Nanobody variants against an alphaproteobacterial thioesterase superfamily protein

The site on this thioesterase superfamily protein from Alphaproteobacteria posed a mixed chemical problem. Built mostly from strands and loops, it put charged side chains, small hydrophobic patches and exposed backbone close together, so a binder had to cover the greasy parts without stranding polar groups. All structures and binding effects below were computed, so treat them as plausible estimates rather than measurements.

Target: MNLWLRVVAVIVSTFFRPRIPFSGDSVLRFRVWPHDLDINIHMNNARYMALMDLGRLDLIVRCGLWRRVLKDRWQPVIGAALVRFRRPLGPFQRFTLTSRVLGWDEKWLYIEHVLQSGATVACHAVVRGAFVAQGAVIPPQQVADLAGGGVSQPLPAWIAAWRDADRAFEPA

Starting nanobody: QLQLVESGGGLVQAGGSMRLSCAASGTISHYIMGWHRQAPGKQRELVAKILGEETTYDDSVKGRFTISRDNTKNTVYLQMNSLKVEDTAVYYCAAQQFYDDHFRYWGQGTQVTVSS

Predicted complex (target, then binder):
């Protein structure tokens, strides 16, 4: 199944699935198809990232944010991603994508993605992103408030280390 | 530090059923939880593991054993059906943060003995 068929299927299905809290888990189920494979007969790394977009879409719709996103023309943007590939996914292998809001700071929402086949982790990622409207970044706490999310959980300490590492690549 | 305590072991006749429980001292929702067993004179082997709602089983127990979890009670279960004498072992509950390479937290074990 190509990426477009998956996008349509996810969009249609999200409106029939129960709502989840802002801090809840989105779980989507997939299978590796031949067009997902790279030359090494494993699922393409870029394909993992494309599937994670679907997980974030499922979260936005099911936590109740999608109407505000459409009404106020919020544009989702990705600032950075940290991705670890643990095990390859082979042809026709079934897997799940679990996506959840890990927390937020003053600038970014952090979304955790775990792809797994059975109880074995294939890929683990954290994406930091934000919503932009009218040329301004929407504060993450405002996004959480609209979705009933309360205050952020403490972010893992490695998030601070990740941010420090990014500063090392910034021009002075 | 996550602490794990097994219960439910004992003696059972071949063909019978038994359910093991593993109570955790804290939240287990983001851990890989697993059951391992060690028969006399053998190495410890993974029997089943669970992450979220998804499971993986050793081939020797597929269709007979079921791992499950209750995140609200921080408890993991192993339902063992159609027990065989070769299932006799000490069963250990184990936990691994999903981003680790191996199980780090272990219970004390509970003996399961299957008599013919």
């Amino acid at each position: 199944m190509n990426l477009w068929l998956r996008v349509v299927a996810v969009i249609v299905s999200t409106f029939f699935r129960p709502r989840i809290p802002f801090s809840g888990d989105s779980v989507l189920r997939f299978r590796v198809w031949p067009h997902d494979l790279d030359i090494n007969i494993h699922m393409n790394n870029a394909r993992y990232m494309a599937l994670m977009d679907l997980g974030r879409l499922d979260l936005i719709v099911r936590c109740g944010l999608w109407r505000r996103v459409l009404k106020d023309r919020w544009q989702p943007v990705i600032g950075a991603a940290l991705v670890r590939f643990r095990r390859p996914l082979g042809p026709f292998q079934r897997f799940t994508l679990t996506s959840r809001v890990l927390g937020w700071d003053e600038k970014w929402l952090y979304i955790e993605h775990v792809l797994q086949s059975g109880a074995t982790v294939a890929c683990h990622a954290v994406v930091r992103g934000a919503f932009v409207a009218q040329g301004a970044v929407i504060p993450p706490q405002q996004v959480a408030d609209l979705a009933g999310g309360g205050v952020s959980q403490p972010l893992p300490a490695w998030i601070a280390a990740w941010r420090d590492a990014d500063r090392a690549f910034e021009p002075a | 530090q996550l602490q794990l305590v097994e219960s439910g072991g004992g003696l059972v006749q071949a063909g019978g059923s038994m359910r093991l429980s593993c109570a955790a001292s804290g939240t287990i929702s983001h851990y890989i939880m697993g059951w391992h067993r060690q028969a006399p004179g053998k190495q410890r082997e993974l029997v089943a593991k669970i992450l979220g709602e998804e499971t993986t089983y050793d081939d020797s127990v597929k269709g007979r054993f079921t791992i499950s979890r209750d995140n609200t009670k921080n408890t993991v279960y192993l339902q063992m059906n159609s027990l065989k004498v070769e299932d006799t072992a000490v069963y250990y509950c184990a936990a691994q943060q999903f981003y680790d390479d191996h199980f780090r937290y272990w219970g004390q074990g509970t003996q399961v003995t299957v008599s013919s």

Numbering runs sequentially along each chain, not by an antibody scheme. Every mutation was made in the nanobody, on the best design so far, called the reference.

1. I50L changed a CDR2 residue that only grazed target A119. Applied to the reference, it was predicted to disfavor binding strongly. No reliable pose emerged, and so marginal a contact did not explain the loss.

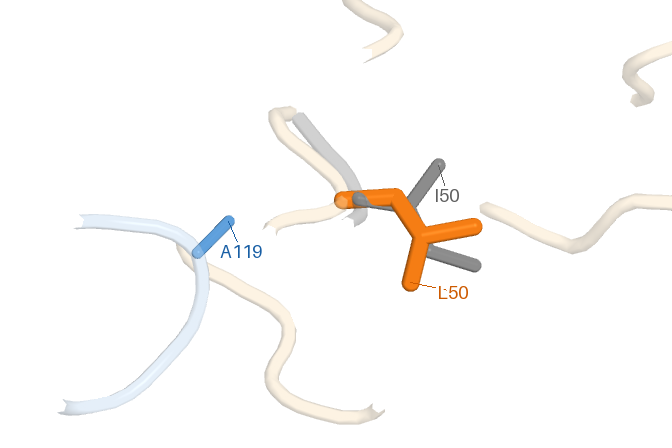
I50L overlaid on the reference pose near target A119, with the old side chain gray, the new one orange and target residues blue. The close-ups each come from a single predicted structure, whose polar contacts are dashed; the text follows the consensus of the predictions, so the two can differ.

2. T55V+D100E+D101Y altered T55, which brushed target G118 and A119, and two CDR3 residues that held target R86, D100 by a backbone hydrogen bond and D101 by a salt bridge. The variant was predicted to bind about as strongly as the reference and was not kept. V55 and E100 retained the old contacts, while Y101 lay against R86, suggesting that the salt bridge was replaceable.

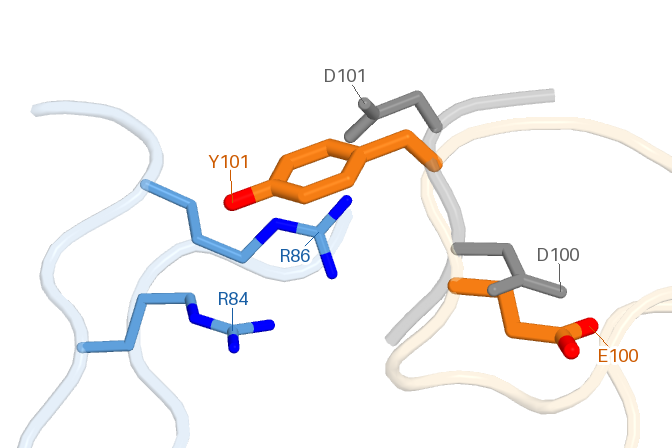
D100E and D101Y with target R84 and R86.

3. T56I replaced a CDR2 threonine that hydrogen-bonded to the backbone of target A119. Relative to the reference, it made the modelled interaction much weaker. The nanobody could not be placed with confidence, perhaps because isoleucine offered no polar group to that backbone.

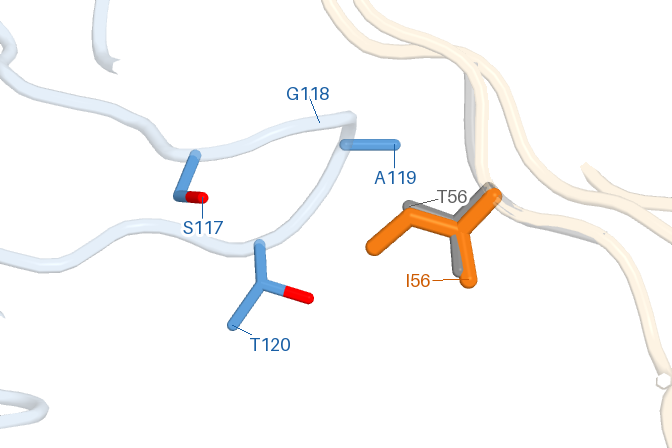
T56I overlaid on the reference pose beside target S117 to T120.

4. E54M changed a CDR2 glutamate that formed a salt bridge with target R29 and rested against T96 and G118. It was predicted to disfavor binding heavily. With no dependable pose, it was unclear whether removing glutamate or adding methionine was responsible.

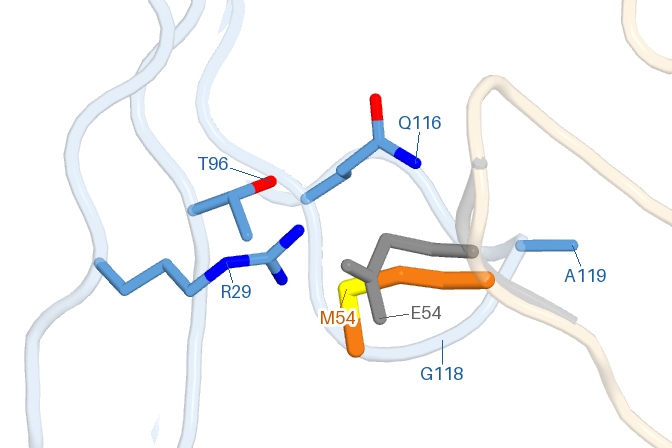
E54M with target R29, T96 and G118.

5. T55F put an aromatic ring where threonine had lightly touched target G118 and A119. The variant was expected to bind about as strongly, and the reference stood. F55 was just as peripheral, which probably explained the tolerance at this position.

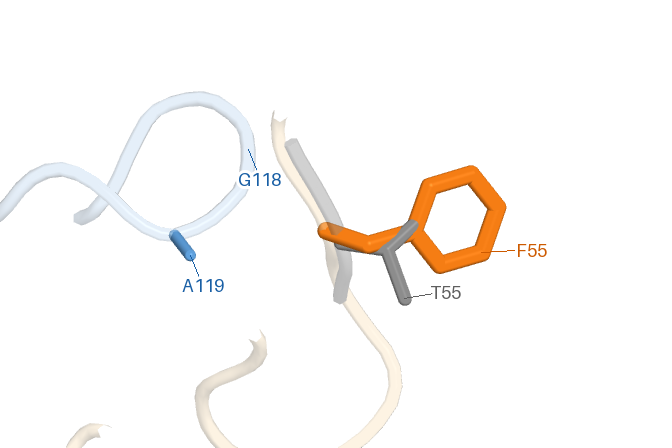
T55F beside target G118 and A119.

6. Y99E replaced a CDR3 tyrosine that made a backbone hydrogen bond to target R86. It made the computed interaction far weaker than the reference's. No convincing pose remained, and a backbone bond, which glutamate could also make, did not account for that.

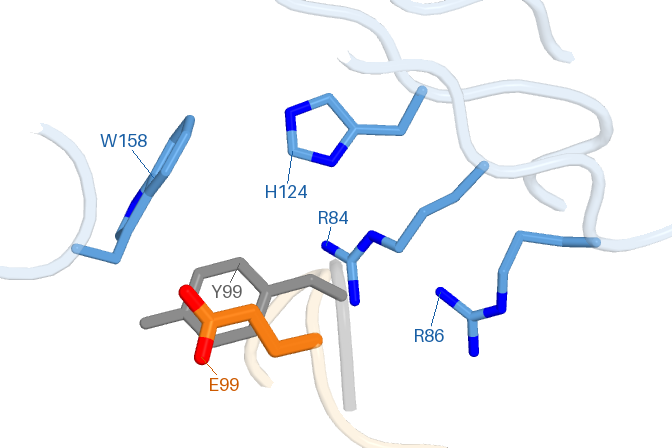
Y99E overlaid on the reference pose among target R84, R86, H124 and W158.

7. K49Y changed a CDR2 lysine that lay against target A119 and hydrogen-bonded to T120. Applied to the reference, it sharply disfavored predicted binding. The complex became uncertain, possibly because a rigid ring could not reproduce lysine's flexible reach to T120.

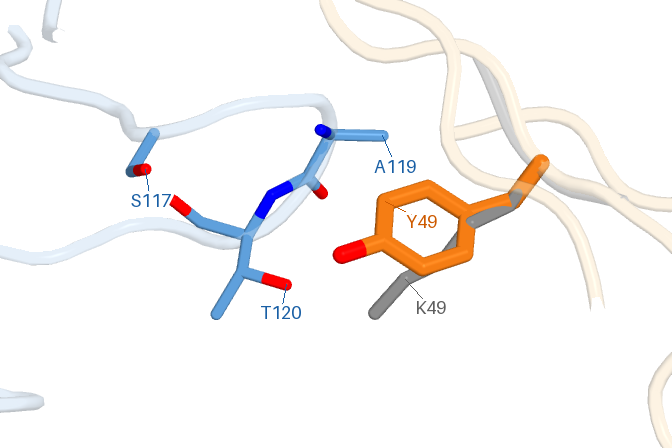
K49Y overlaid on the reference pose near target S117, A119 and T120.

8. T56D put a carboxylate in place of the threonine bonded to the backbone of target A119. The variant was predicted to bind more strongly and became the reference. D56 kept that bond and added packing against A119. Elsewhere, binder S29, I32 and Y99 gained contacts with target R100, V121 and R84, respectively, while binder E54 lost target R29 and T96. Taken with T56I, this suggested that the target loop preferred a small polar partner.

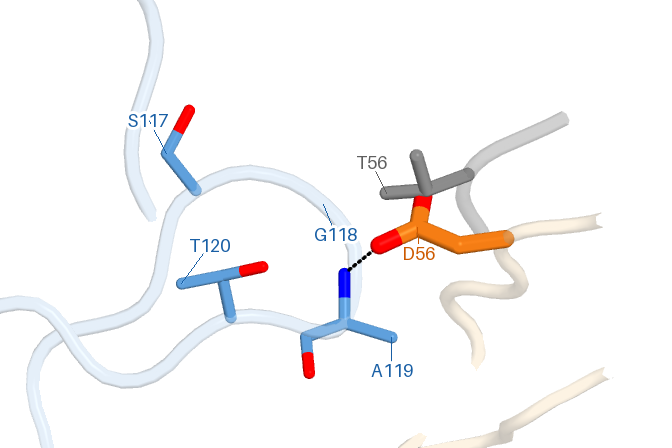
T56D beside target S117 to T120.

9. F98W enlarged a CDR3 residue that packed against target E112, V114 and H124 and made a backbone hydrogen bond to R86. Relative to the reference, it weakened the modelled interaction. W98 lost H124, and the recent gains at binder S29, I32 and Y99 disappeared, although other contacts formed, including the E54 salt bridge to target R29. The larger ring may have nudged the nanobody out of position.

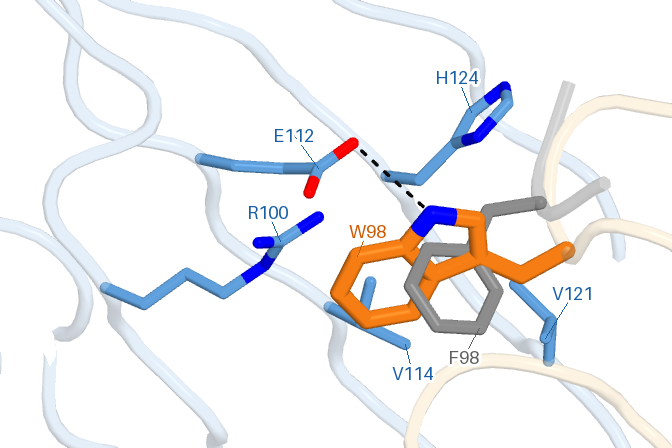
F98W with target E112, V114, V121 and H124.

10. L51Y replaced a CDR2 leucine that sat against target Q116 and A119, with a backbone hydrogen bond to Q116. It was predicted to disfavor binding greatly. No trustworthy pose was found; tyrosine may have been too long, or its hydroxyl poorly accommodated.

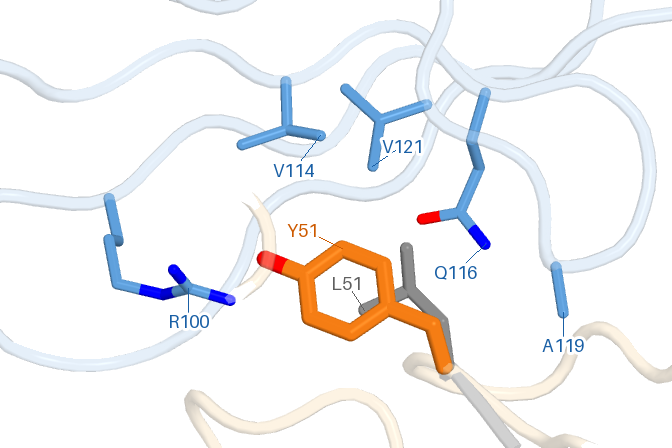
L51Y with target V114, Q116, A119 and V121.

11. H30R+E54G+Y99W touched all three CDRs. H30 had rested on target R100 and E54 on G118, while Y99 had packed against R84, H124 and W158 and made backbone hydrogen bonds to R84 and R86. The variant was expected to bind more strongly and became the reference. R30 formed a salt bridge with target E112 but sat near the like-charged R100, and G54 made little contact. W99 kept only the R84 bond and H124 packing, and binder D101 regained its salt bridge to target R86. No single mutation could be credited.

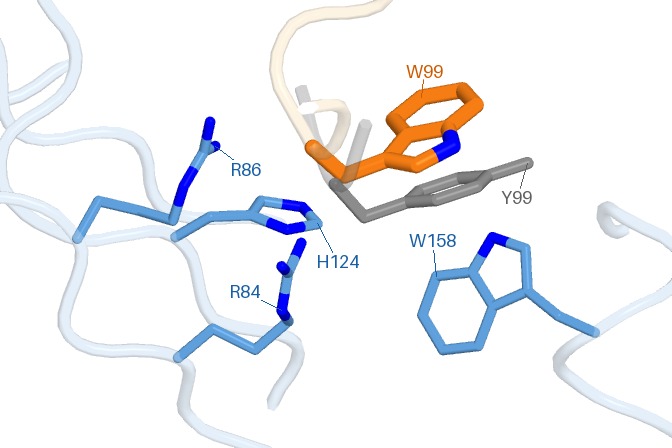
Y99W with target R84, R86, H124 and W158.

12. W99Q replaced the tryptophan that leaned on target H124 and made a backbone bond to R84. It made the predicted interaction stronger and was carried forward. Q99 kept the bond and packed against target W158, although the salt bridges of binder R30 and D101 were lost. Given Y99E, a slim but uncharged side chain seemed to suit this spot.

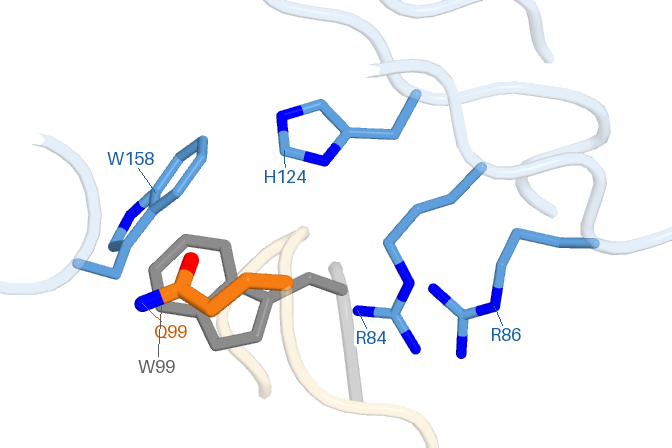
W99Q with target R84, R86, H124 and W158.

13. R30H restored histidine in CDR1, where arginine had lain against target R100. Applied to the reference, it favored computed binding and was kept. H30 still packed against R100 and now also touched and hydrogen-bonded to target D25, while binder F98 picked up target V121. Relief of repulsion between the arginines was a likely reason.

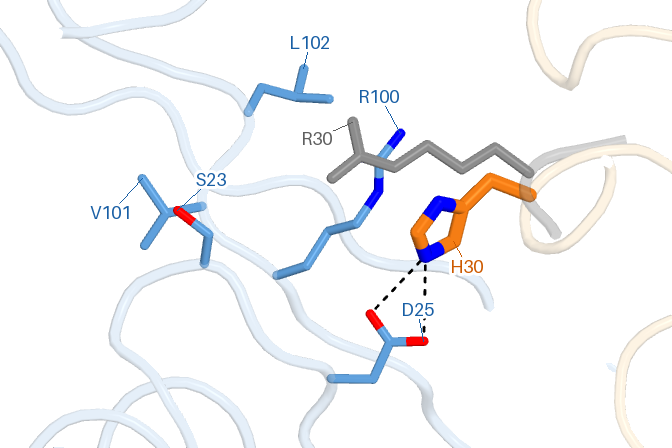
R30H with target D25 and R100.

14. H30R+L51F+F98P changed the histidine at target D25 and R100, the leucine at Q116 and A119, and the phenylalanine covering E112, V114, V121 and H124. The variant was predicted to bind less strongly than the reference. R30 paired with target D25 but again approached R100, F51 added V114 and V121, and P98 kept only H124, losing the backbone bond to R86. Charge repulsion may have contributed, but the effects were not separated.

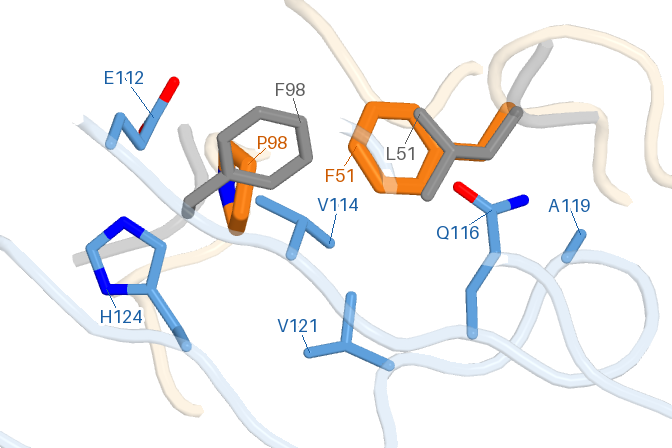
L51F and F98P with target V114, Q116, V121 and H124.

15. Q97E+F98P+Q99W changed Q97, which had no stable contact, F98 on the patch around target V114, and Q99 against W158. The modelled interaction was neither clearly stronger nor weaker, so the reference stood. E97 stayed unengaged, P98 kept only the backbone bond to target R86, and W99 bonded to R84 while touching H124, P156 and W158. The preserved backbone bonds may have mattered more than the packing.

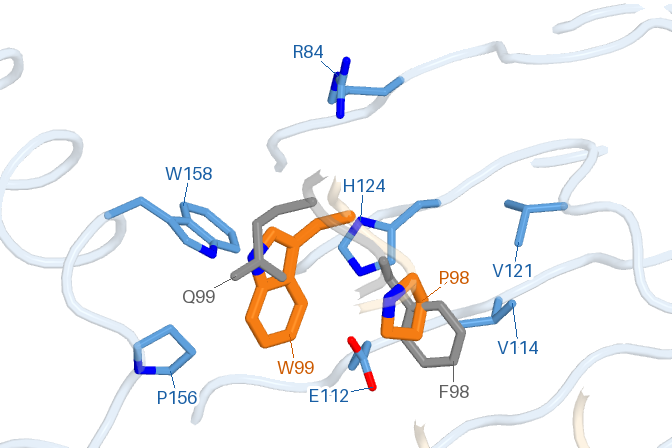
F98P and Q99W with target R84, V114, H124, P156 and W158.

16. F98P alone removed the aromatic ring from target E112, V114, V121 and H124. It was predicted to be roughly binding-neutral and was not kept. P98 retained target V114 and the backbone bond to R86, and binder Q99 gained target H124. The aromatic ring thus appeared dispensable, pointing to H30R, L51F or the combination as the problem in variant 14.

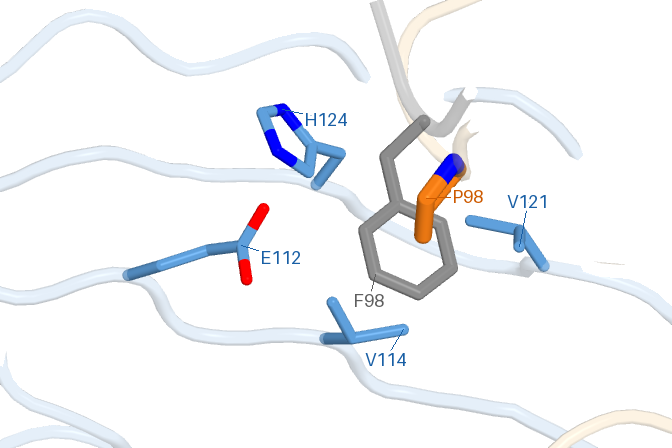
F98P with target E112, V114, V121 and H124.

The best design was variant 13, which differed from the start by E54G+T56D+Y99Q. It had a confidently modelled interface and was predicted to bind far better than the starting nanobody.

Final sequence: QLQLVESGGGLVQAGGSMRLSCAASGTISHYIMGWHRQAPGKQRELVAKILGEGTDYDDSVKGRFTISRDNTKNTVYLQMNSLKVEDTAVYYCAAQQFQDDHFRYWGQGTQVTVSS

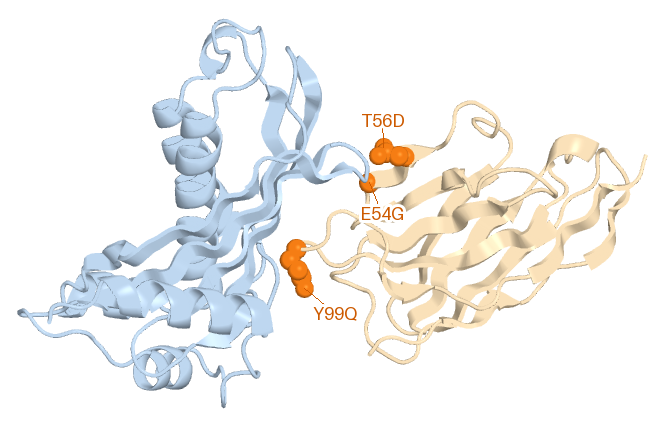
The final complex, with the target pale blue, the nanobody pale orange and side chains that differ from the start as orange spheres.

Overall, the predictions favored a CDR2 closely matched to target Q116 to T120: lysine at binder position 49, isoleucine at 50, leucine at 51 and a small polar residue, best aspartate, at 56. Position 55 was permissive, and in the final model binder E53 supplied the salt bridge to target R29. In CDR1, histidine at 30 suited target D25 and R100 better than arginine. CDR3 held target R84 and R86 through backbone hydrogen bonds from positions 98 to 100, with phenylalanine or proline acceptable at 98 and glutamine preferred at 99. The predictions argued against tyrosine at 49 or 51, leucine at 50, methionine at 54, isoleucine at 56, tryptophan at 98 and glutamate at 99, and they did not reliably reward extra salt bridges.